Engineer: The target is phosphoglycolate phosphatase from Legionellales. Its site combines a largely hydrophobic helical surface with loops carrying charged residues.

Target sequence: MSSLYHLIIFDWEGTLTDSLGQIVHAISKEAHALNFGKIKPEVARQYIHLGLVPTLKKVLPQLTTTQHEQLLYQVQQKLTAKSAEVHLIPGAKKFIHQLQKAHIDLAIASNKSQVSLQRALRASHLDSIFKITRSAGQTPPKPDPQMLKEIMDVFDVNAQTTLMIGDSMADMEMANNAGVTAIGMDFYQQQASSLKEAGAKKIFDNYPQLATYLGLNH

Starting minibinder, 90 residues: EFEDLREKLDEEEMEVYILAQSFVEVAPKKPGGEEAAEKLKKAMIKIVSGDDDDLDDIDFDDDDDDFGSERARKMLKAFQHYYDEFYKNR

The two are predicted to dock like this:
Amino acid sequence: MSSLYHLIIFDWEGTLTDSLGQIVHAISKEAHALNFGKIKPEVARQYIHLGLVPTLKKVLPQLTTTQHEQLLYQVQQKLTAKSAEVHLIPGAKKFIHQLQKAHIDLAIASNKSQVSLQRALRASHLDSIFKITRSAGQTPPKPDPQMLKEIMDVFDVNAQTTLMIGDSMADMEMANNAGVTAIGMDFYQQQASSLKEAGAKKIFDNYPQLATYLGLNH
Amino acid sequence: EFEDLREKLDEEEMEVYILAQSFVEVAPKKPGGEEAAEKLKKAMIKIVSGDDDDLDDIDFDDDDDDFGSERARKMLKAFQHYYDEFYKNR
Repeated sequence: MSSLYHLIIFDWEGTLTDSLGQIVHAISKEAHALNFGKIKPEVARQYIHLGLVPTLKKVLPQLTTTQHEQLLYQVQQKLTAKSAEVHLIPGAKKFIHQLQKAHIDLAIASNKSQVSLQRALRASHLDSIFKITRSAGQTPPKPDPQMLKEIMDVFDVNAQTTLMIGDSMADMEMANNAGVTAIGMDFYQQQASSLKEAGAKKIFDNYPQLATYLGLNH
Repeated sequence: EFEDLREKLDEEEMEVYILAQSFVEVAPKKPGGEEAAEKLKKAMIKIVSGDDDDLDDIDFDDDDDDFGSERARKMLKAFQHYYDEFYKNR
């Protein structure tokens, strides 16, 4: 079962990493440090789109108003300081390994700075897998197609055998500007219309669905 | 409007928006907090719309923060600025 694609190019933030999962982790860690109890991370993750305050009330409803304010302050402090810690989207690491096993070339196209991207790759232990990257500052930023064109040139592949996977309109537009098939990831089930409008060929809610679509789940 | 920004954000920007929203929700409960919340909301709207040229009181020049894309980084800098200003000496 051979893949029709020789190269798959990923966005980083929102596509391979779970930025909102970092908020959930901060809630869990600070609640533990304050001895306010253990949360259910899956519940927090479901509610975080409604906001940080309502999420705290949902996952720790027993806290007093003062305790909620104390927890909120500590979570804000933690997130303001920003660490190099990286949380991958559930299923992303397995999907990457499936692609490697299928001998598909991998790269990243990101509007993140090169320094920040390389730090995140090392922190997630993906730097040996994603050796070819393009960042804003090295090339015009998305939705300019230059990132994709340079990556395809490095691998000596054409657009017809290249796939772009992203979570934003800029990713979809960049792919279409380069003649590359665009796949949208909509992990929060809130962006399907905008991703389709921006030119996504297909939209998936998780990596197992995408793996099935690509014929990787055997 | 600030609440409408949600529909225009990628995931990194959404992370910062959720953080900013939490400040906007609770700061007005304290003296000076309503003004601080309004300043942050206006800054976020300007950054997302690309009209941030007149945000002179925010230092976007700090190269030590390489969080995310340029827009996400500007949003974080704006949050840090008003958050620190509000909580300094409190």

Analyst: All structures and binding outcomes here are computed, not measured. Each design is compared with the template, the best design so far. Positions refer to the binder, and names like Q76 refer to the target unless marked otherwise.

Engineer: Take D to Q at position 10, E to D at 11, S to N at 22 and L to D at 76. Position 10 has no steady contact, 11 hydrogen-bonds to G14, 22 meets L52 and hydrogen-bonds to Q76, and 76 grazes K82. What happens?

Analyst: The design ranks far lower and cannot be placed reliably. Crowding at 22 or charge at 76 may contribute, but neither is isolated.

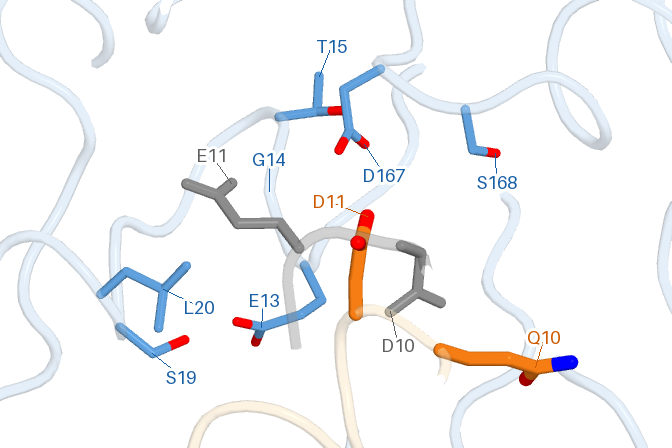
E to D at position 11 and D to Q at 10 near target G14 and S19, with old side chains gray, new ones orange and target residues blue. These views use one predicted model apiece and draw its polar contacts as dashes; a bond that most other predictions lack is treated as absent in the text.

Engineer: What about S to A at position 22, E to K at 25, V to F at 26 and Y to I at 83? The originals contact L52, V53, L72 and Y73 respectively, and both 22 and 83 hydrogen-bond to Q76.

Analyst: Binding is far less likely, by the model, and no dependable arrangement emerges. Removing both partners of Q76 while reshaping nearby contacts may be too disruptive.

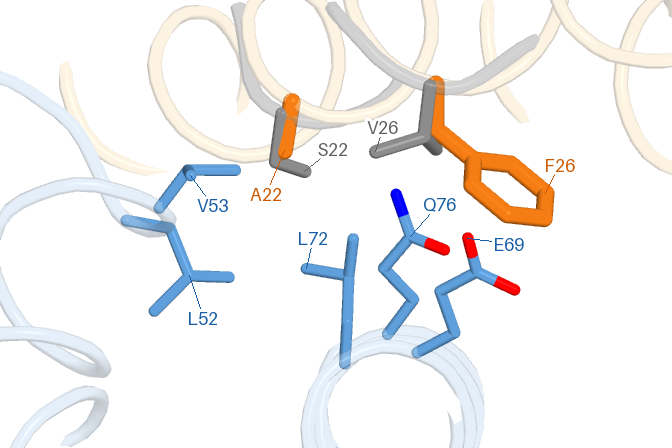
S to A at position 22 and V to F at 26, with target L52, L72 and Q76.

Engineer: And R to V at position 6, D to N at 66, G to A at 68 and S to P at 69? Position 6 hydrogen-bonds to H49, 66 holds S116 and R119, 68 brushes K112 and S116, and 69 is free.

Analyst: Predicted binding is weaker. The binder shifts, and 6 and 66 disengage. Proline meets R119, probably a poor substitute for the aspartate's salt bridge.

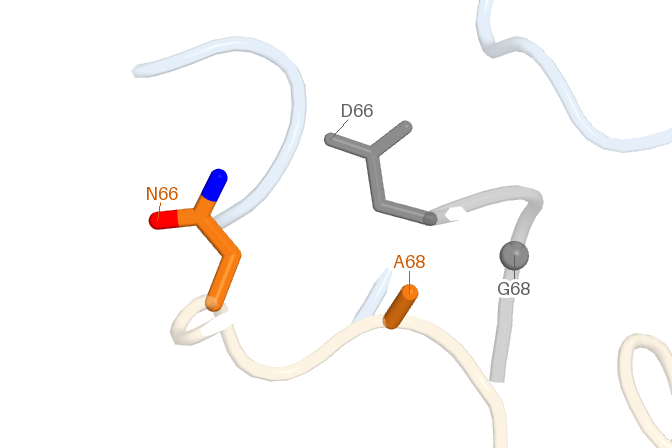
D to N at position 66 and G to A at 68, with the old binder overlaid on the new pose.

Engineer: Consider R to L at position 6, L to G at 19, V to M at 26 and F to L at 67. Position 6 contacts H49, 19 lies against Q76 and L79, 26 against L72, and 67 against K82.

Analyst: This ranks far lower. Methionine adds E69 in a shifted pose, but the other three make only glancing contact. Glycine plausibly leaves a gap and destabilizes the binder's second helix.

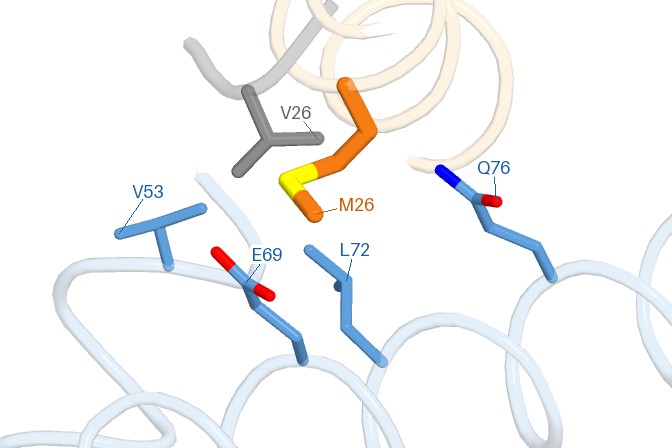
V to M at position 26, with target E69 and L72.

Engineer: How about E to H at position 12, E to D at 15, S to F at 22 and S to G at 69? The glutamates form salt bridges with K112 and K82, 22 sits by L52 and Q76, and 69 has no partner.

Analyst: Predicted binding is much weaker, with no trustworthy pose. The ring may not fit at 22, and losing the charge at 12 could also matter.

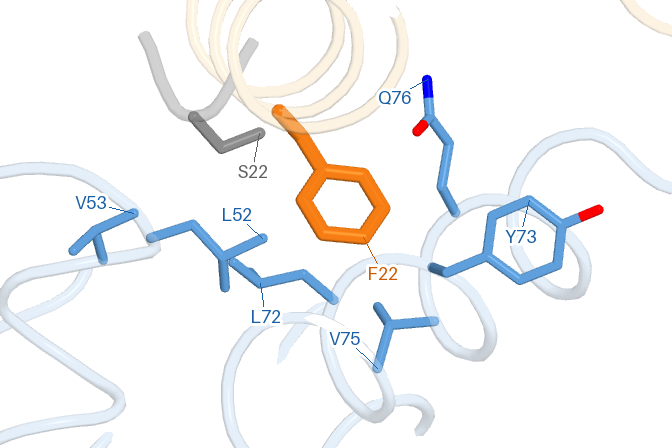
S to F at position 22, with target L52, L72 and Q76.

Engineer: What follows from F to I at position 23, F to H at 67, L to F at 76 and Y to F at 83? Position 23 skims Q76, 67 contacts K82, 76 grazes it, and 83 hydrogen-bonds to Q76 and Q77.

Analyst: The design ranks higher and becomes the template. Both new phenylalanines reach T80, and binder Y87 gains a hydrogen bond to Q76, while 23 and 67 keep their contacts. Broader aromatic packing may outweigh the lost hydroxyl.

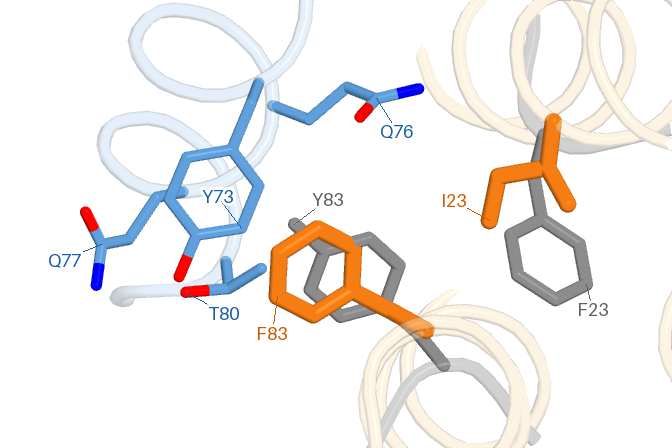
Y to F at position 83 and F to I at 23, with target Y73, Q76, Q77 and T80.

Engineer: Take E to F at position 11, E to K at 15, Q to S at 21 and S to M at 22. In this template, 11 pairs with R45, 15 meets S19 and I23, 21 brushes L50 and G51, and 22 hydrogen-bonds to Q76.

Analyst: It is predicted to bind much more weakly. Phenylalanine reaches L20 and Y188, and lysine bonds to Q22, but the hydrogen bonds from 6 and 22 disappear. Methionine may be too bulky there.

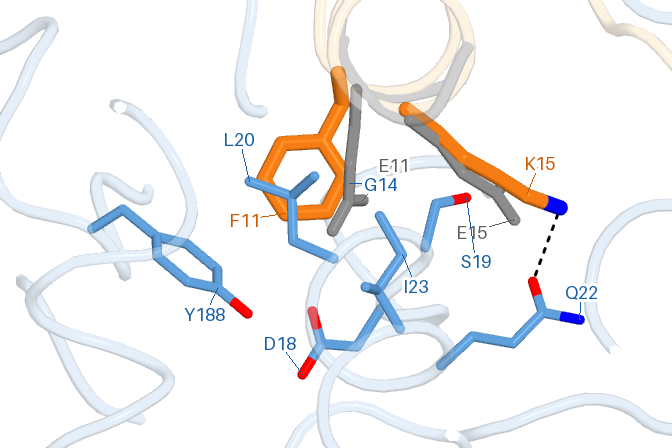
E to F at position 11 and E to K at 15, with target L20, Q22 and Y188.

Engineer: What of E to N at position 15, V to L at 26, D to Q at 66 and R to Y at 90? The first three touch S19, L72 and S116 respectively, while 90 is free.

Analyst: These edits are expected to reduce affinity. Position 26 trades L72 for E69, 66 moves to K82 and S83, and binder I18 loses L20 and G51. Poorer hydrophobic contact is a possible cause.

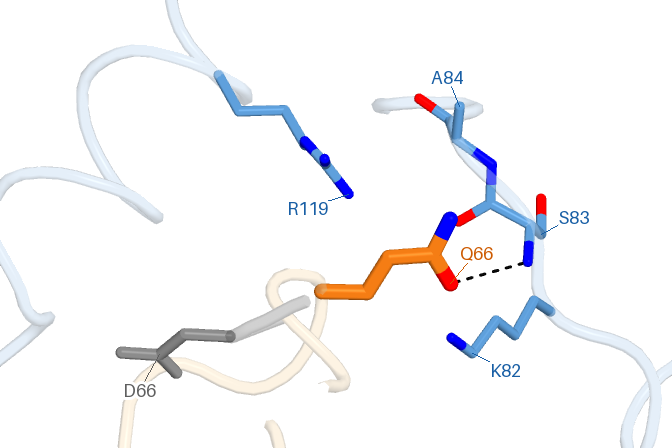
D to Q at position 66 near target K82 and S83, with the old binder overlaid on the new pose.

Engineer: And E to D at position 11, E to S at 15, I to F at 23 and F to L at 76? The old residues contact G14 and R45, S19 and I23, Q76 faintly, and T80, in that order.

Analyst: It ranks about the same, so the template stays. Aspartate sits near the like-charged D167. Positions 76 and 83 lose T80 while 19 and 79 gain Q76, which may balance out.

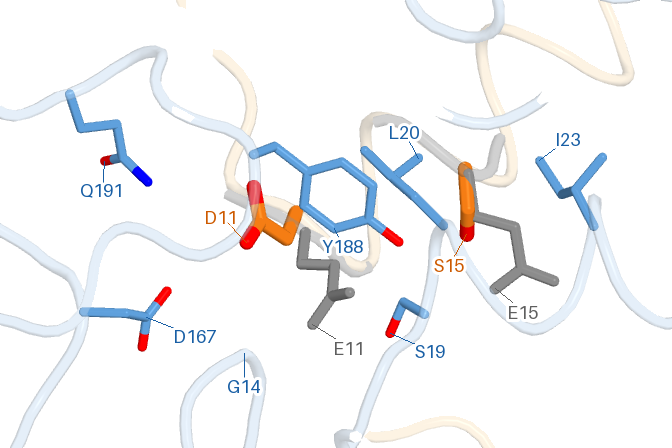
E to D at position 11 and E to S at 15, with target S19 and D167.

Engineer: Consider E to L at position 12 and R to K at 90. The glutamate lies against E13 and pairs with K112, while the arginine has no steady partner.

Analyst: By the model, this is far less likely to bind, and its placement is uncertain. Since the edit at 90 is conservative, losing the K112 salt bridge is the likelier cause.

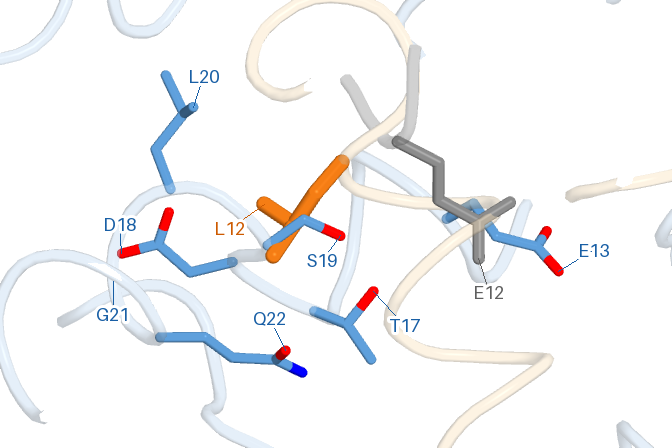
E to L at position 12, overlaid on the template's pose, with target E13, D18 and S19.

Engineer: How about L to D at position 19, H to R at 67, F to M at 83 and R to L at 90? Position 19 rests on L79, 67 on K82, and 83 on Y73, Q76, Q77 and T80. Position 90 is free.

Analyst: It ranks far lower, without a reliable pose. Burying a charge beside L79 is probably costly, as may be losing the ring at 83.

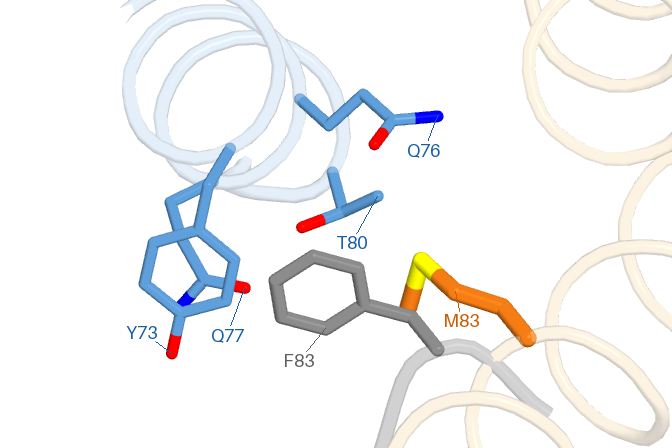
F to M at position 83, with target Y73, Q76, Q77 and T80.

Engineer: What about E to S at position 11 and E to A at 15? Position 11 touches G14 and pairs with R45 but lies near D18, and 15 contacts S19 and I23.

Analyst: Predicted binding is stronger, and both edits enter the template. Serine hydrogen-bonds to the G14 backbone, and alanine keeps S19. Small neutral residues may suit this acidic neighborhood, although the pair shares the credit.

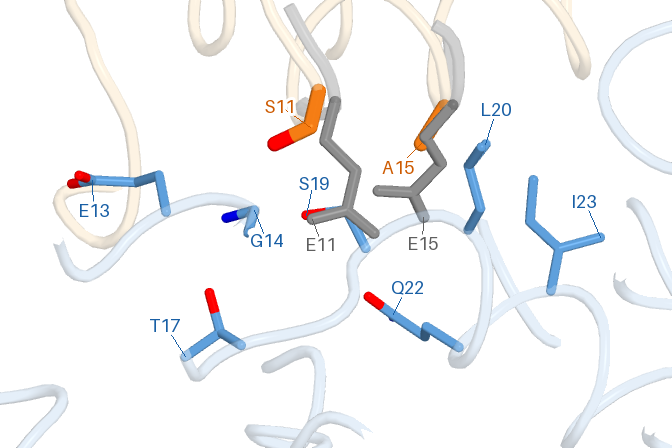
E to S at position 11 and E to A at 15, with target G14, S19 and I23.

Engineer: Take H to G at position 67 and F to L at 76. Histidine now skims K112 and S116, while phenylalanine rests against L79 and T80.

Analyst: Predicted binding is essentially unchanged, and the template stays. The glycine backbone bonds to K112, perhaps offsetting leucine's faint contact with L79.

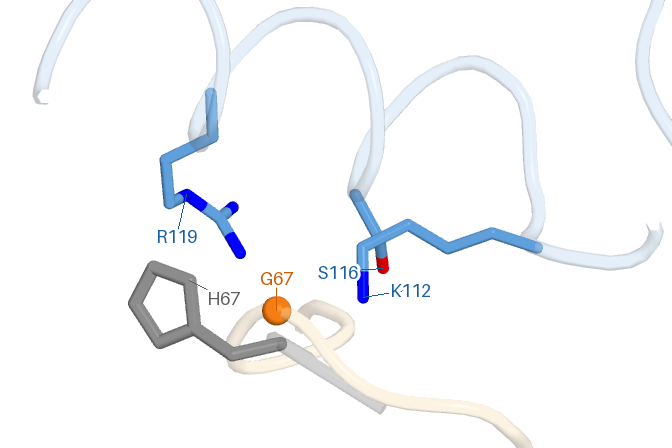
H to G at position 67, with target K112, S116 and R119.

Engineer: And I to F at position 23, D to V at 65, D to G at 66 and G to L at 68? Position 23 grazes Q76, 65 is free, 66 pairs with R119, and 68 brushes K112 and S116.

Analyst: This is predicted to bind more tightly and becomes the template. The backbones of 66 and 68 hydrogen-bond to S116, and binder D64 gains a backbone bond to A84. Positions 23 and 65 touch only lightly, so a better-seated loop is a plausible explanation.

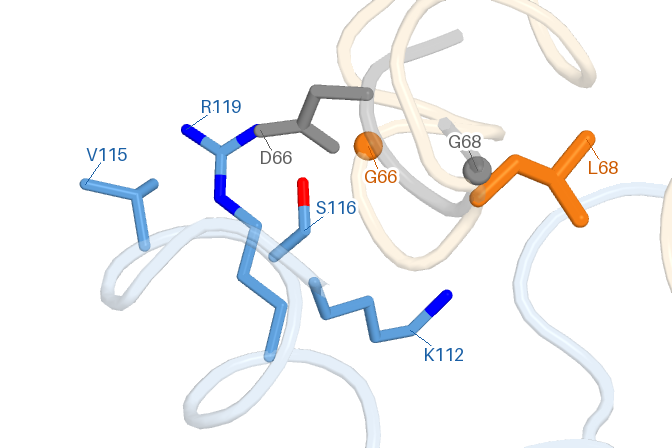
D to G at position 66 and G to L at 68, with target S116 and R119.

Engineer: What of E to Q at position 12, S to I at 22, L to S at 68 and F to W at 76? Their partners include K112, Q76, S116 and T80 respectively.

Analyst: The design ranks lower. The binder shifts, losing the K112 salt bridge and the hydrogen bonds from 6, 22 and 68, and tryptophan finds no steady contact. Isoleucine's contact with L72 and Q76 apparently cannot compensate.

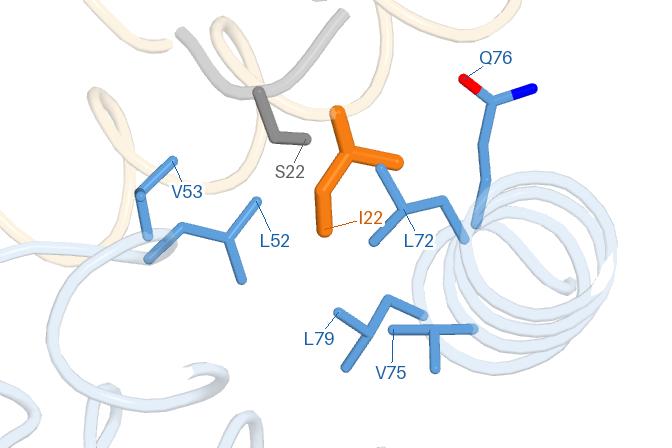
S to I at position 22, with target L52, L72 and Q76.

Engineer: Consider A to T at position 15 and S to Q at 22. Alanine touches S19, while serine meets L52 and hydrogen-bonds to Q76.

Analyst: The pair is expected to reduce affinity sharply. Threonine adds I23 and a bond to L20, and glutamine adds L72, but the Q76 hydrogen bond goes. Positions 18 and 25 lose I48 and V53, suggesting that extra bulk unseats the helix.

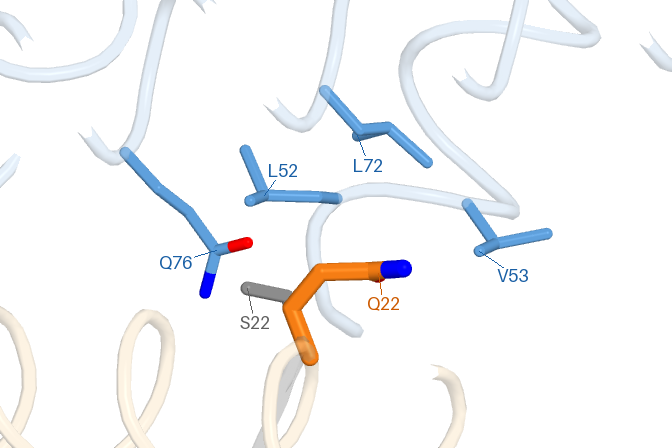
S to Q at position 22, with target L52, V53, L72 and Q76.

Engineer: How about I to R at position 18, S to K at 69, F to H at 76 and Q to N at 80? Isoleucine nestles among I23, I48, G51 and L52, 69 skims K112 and S116, and 76 and 80 contact T80.

Analyst: Predicted binding is far weaker, with no convincing placement. Arginine in a hydrophobic pocket is the main suspect, though it is not tested alone.

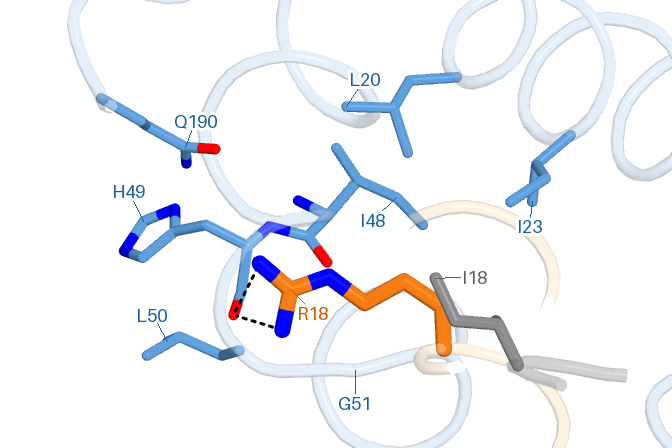
I to R at position 18, with target I23, I48 and G51.

Engineer: And A to M at position 15, L to F at 19, V to F at 26 and Y to V at 87? The originals touch S19, Q76 and L79, L72, and Y73, in that order.

Analyst: It ranks far lower. The larger residues reach more of the target, but 22 loses its Q76 bond, 64 its A84 bond, and 87 leaves Y73. Added bulk may pry the interface out of alignment.

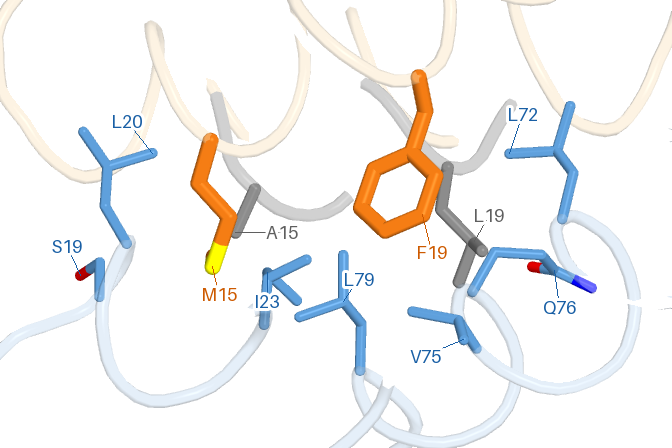
L to F at position 19 and A to M at 15, with target I23, Q76 and L79.

Engineer: Which design is best overall?

Analyst: The template with the remodelled loop, which ranks far higher than the start. It carries binder S11, A15, V65, G66, H67, L68, F76 and F83, with position 23 restored to F.

Final sequence: EFEDLREKLDSEEMAVYILAQSFVEVAPKKPGGEEAAEKLKKAMIKIVSGDDDDLDDIDFDDDDVGHLSERARKMFKAFQHYFDEFYKNR

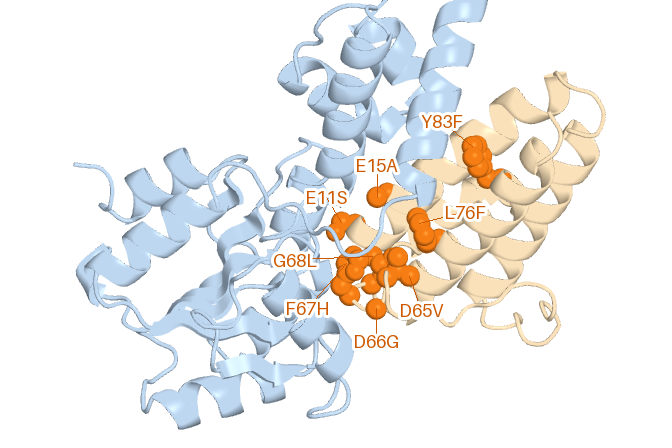
The final complex, with the target pale blue, the binder pale orange and side chains that differ from the start as orange spheres.

Engineer: What does this target want from a binder?

Analyst: On the binder's second helix, the predictions favor aliphatic residues at 18, 19 and 26, glutamate at 12 for K112, and small neutral residues at 11 and 15. They favor serine at 22 for Q76: every design replacing it ranks lower, though always alongside other edits.

Elsewhere they favor arginine at 6 for H49, aromatics at 83 and 87 against Y73, glutamine at 80 for T80, and a loop whose backbone reaches A84, K112 and S116. Position 76 appears to accept phenylalanine or leucine. The predictions argue against charges at 18 or 19, losing the charge at 12, and enlarging the second helix's side chains merely to add contacts.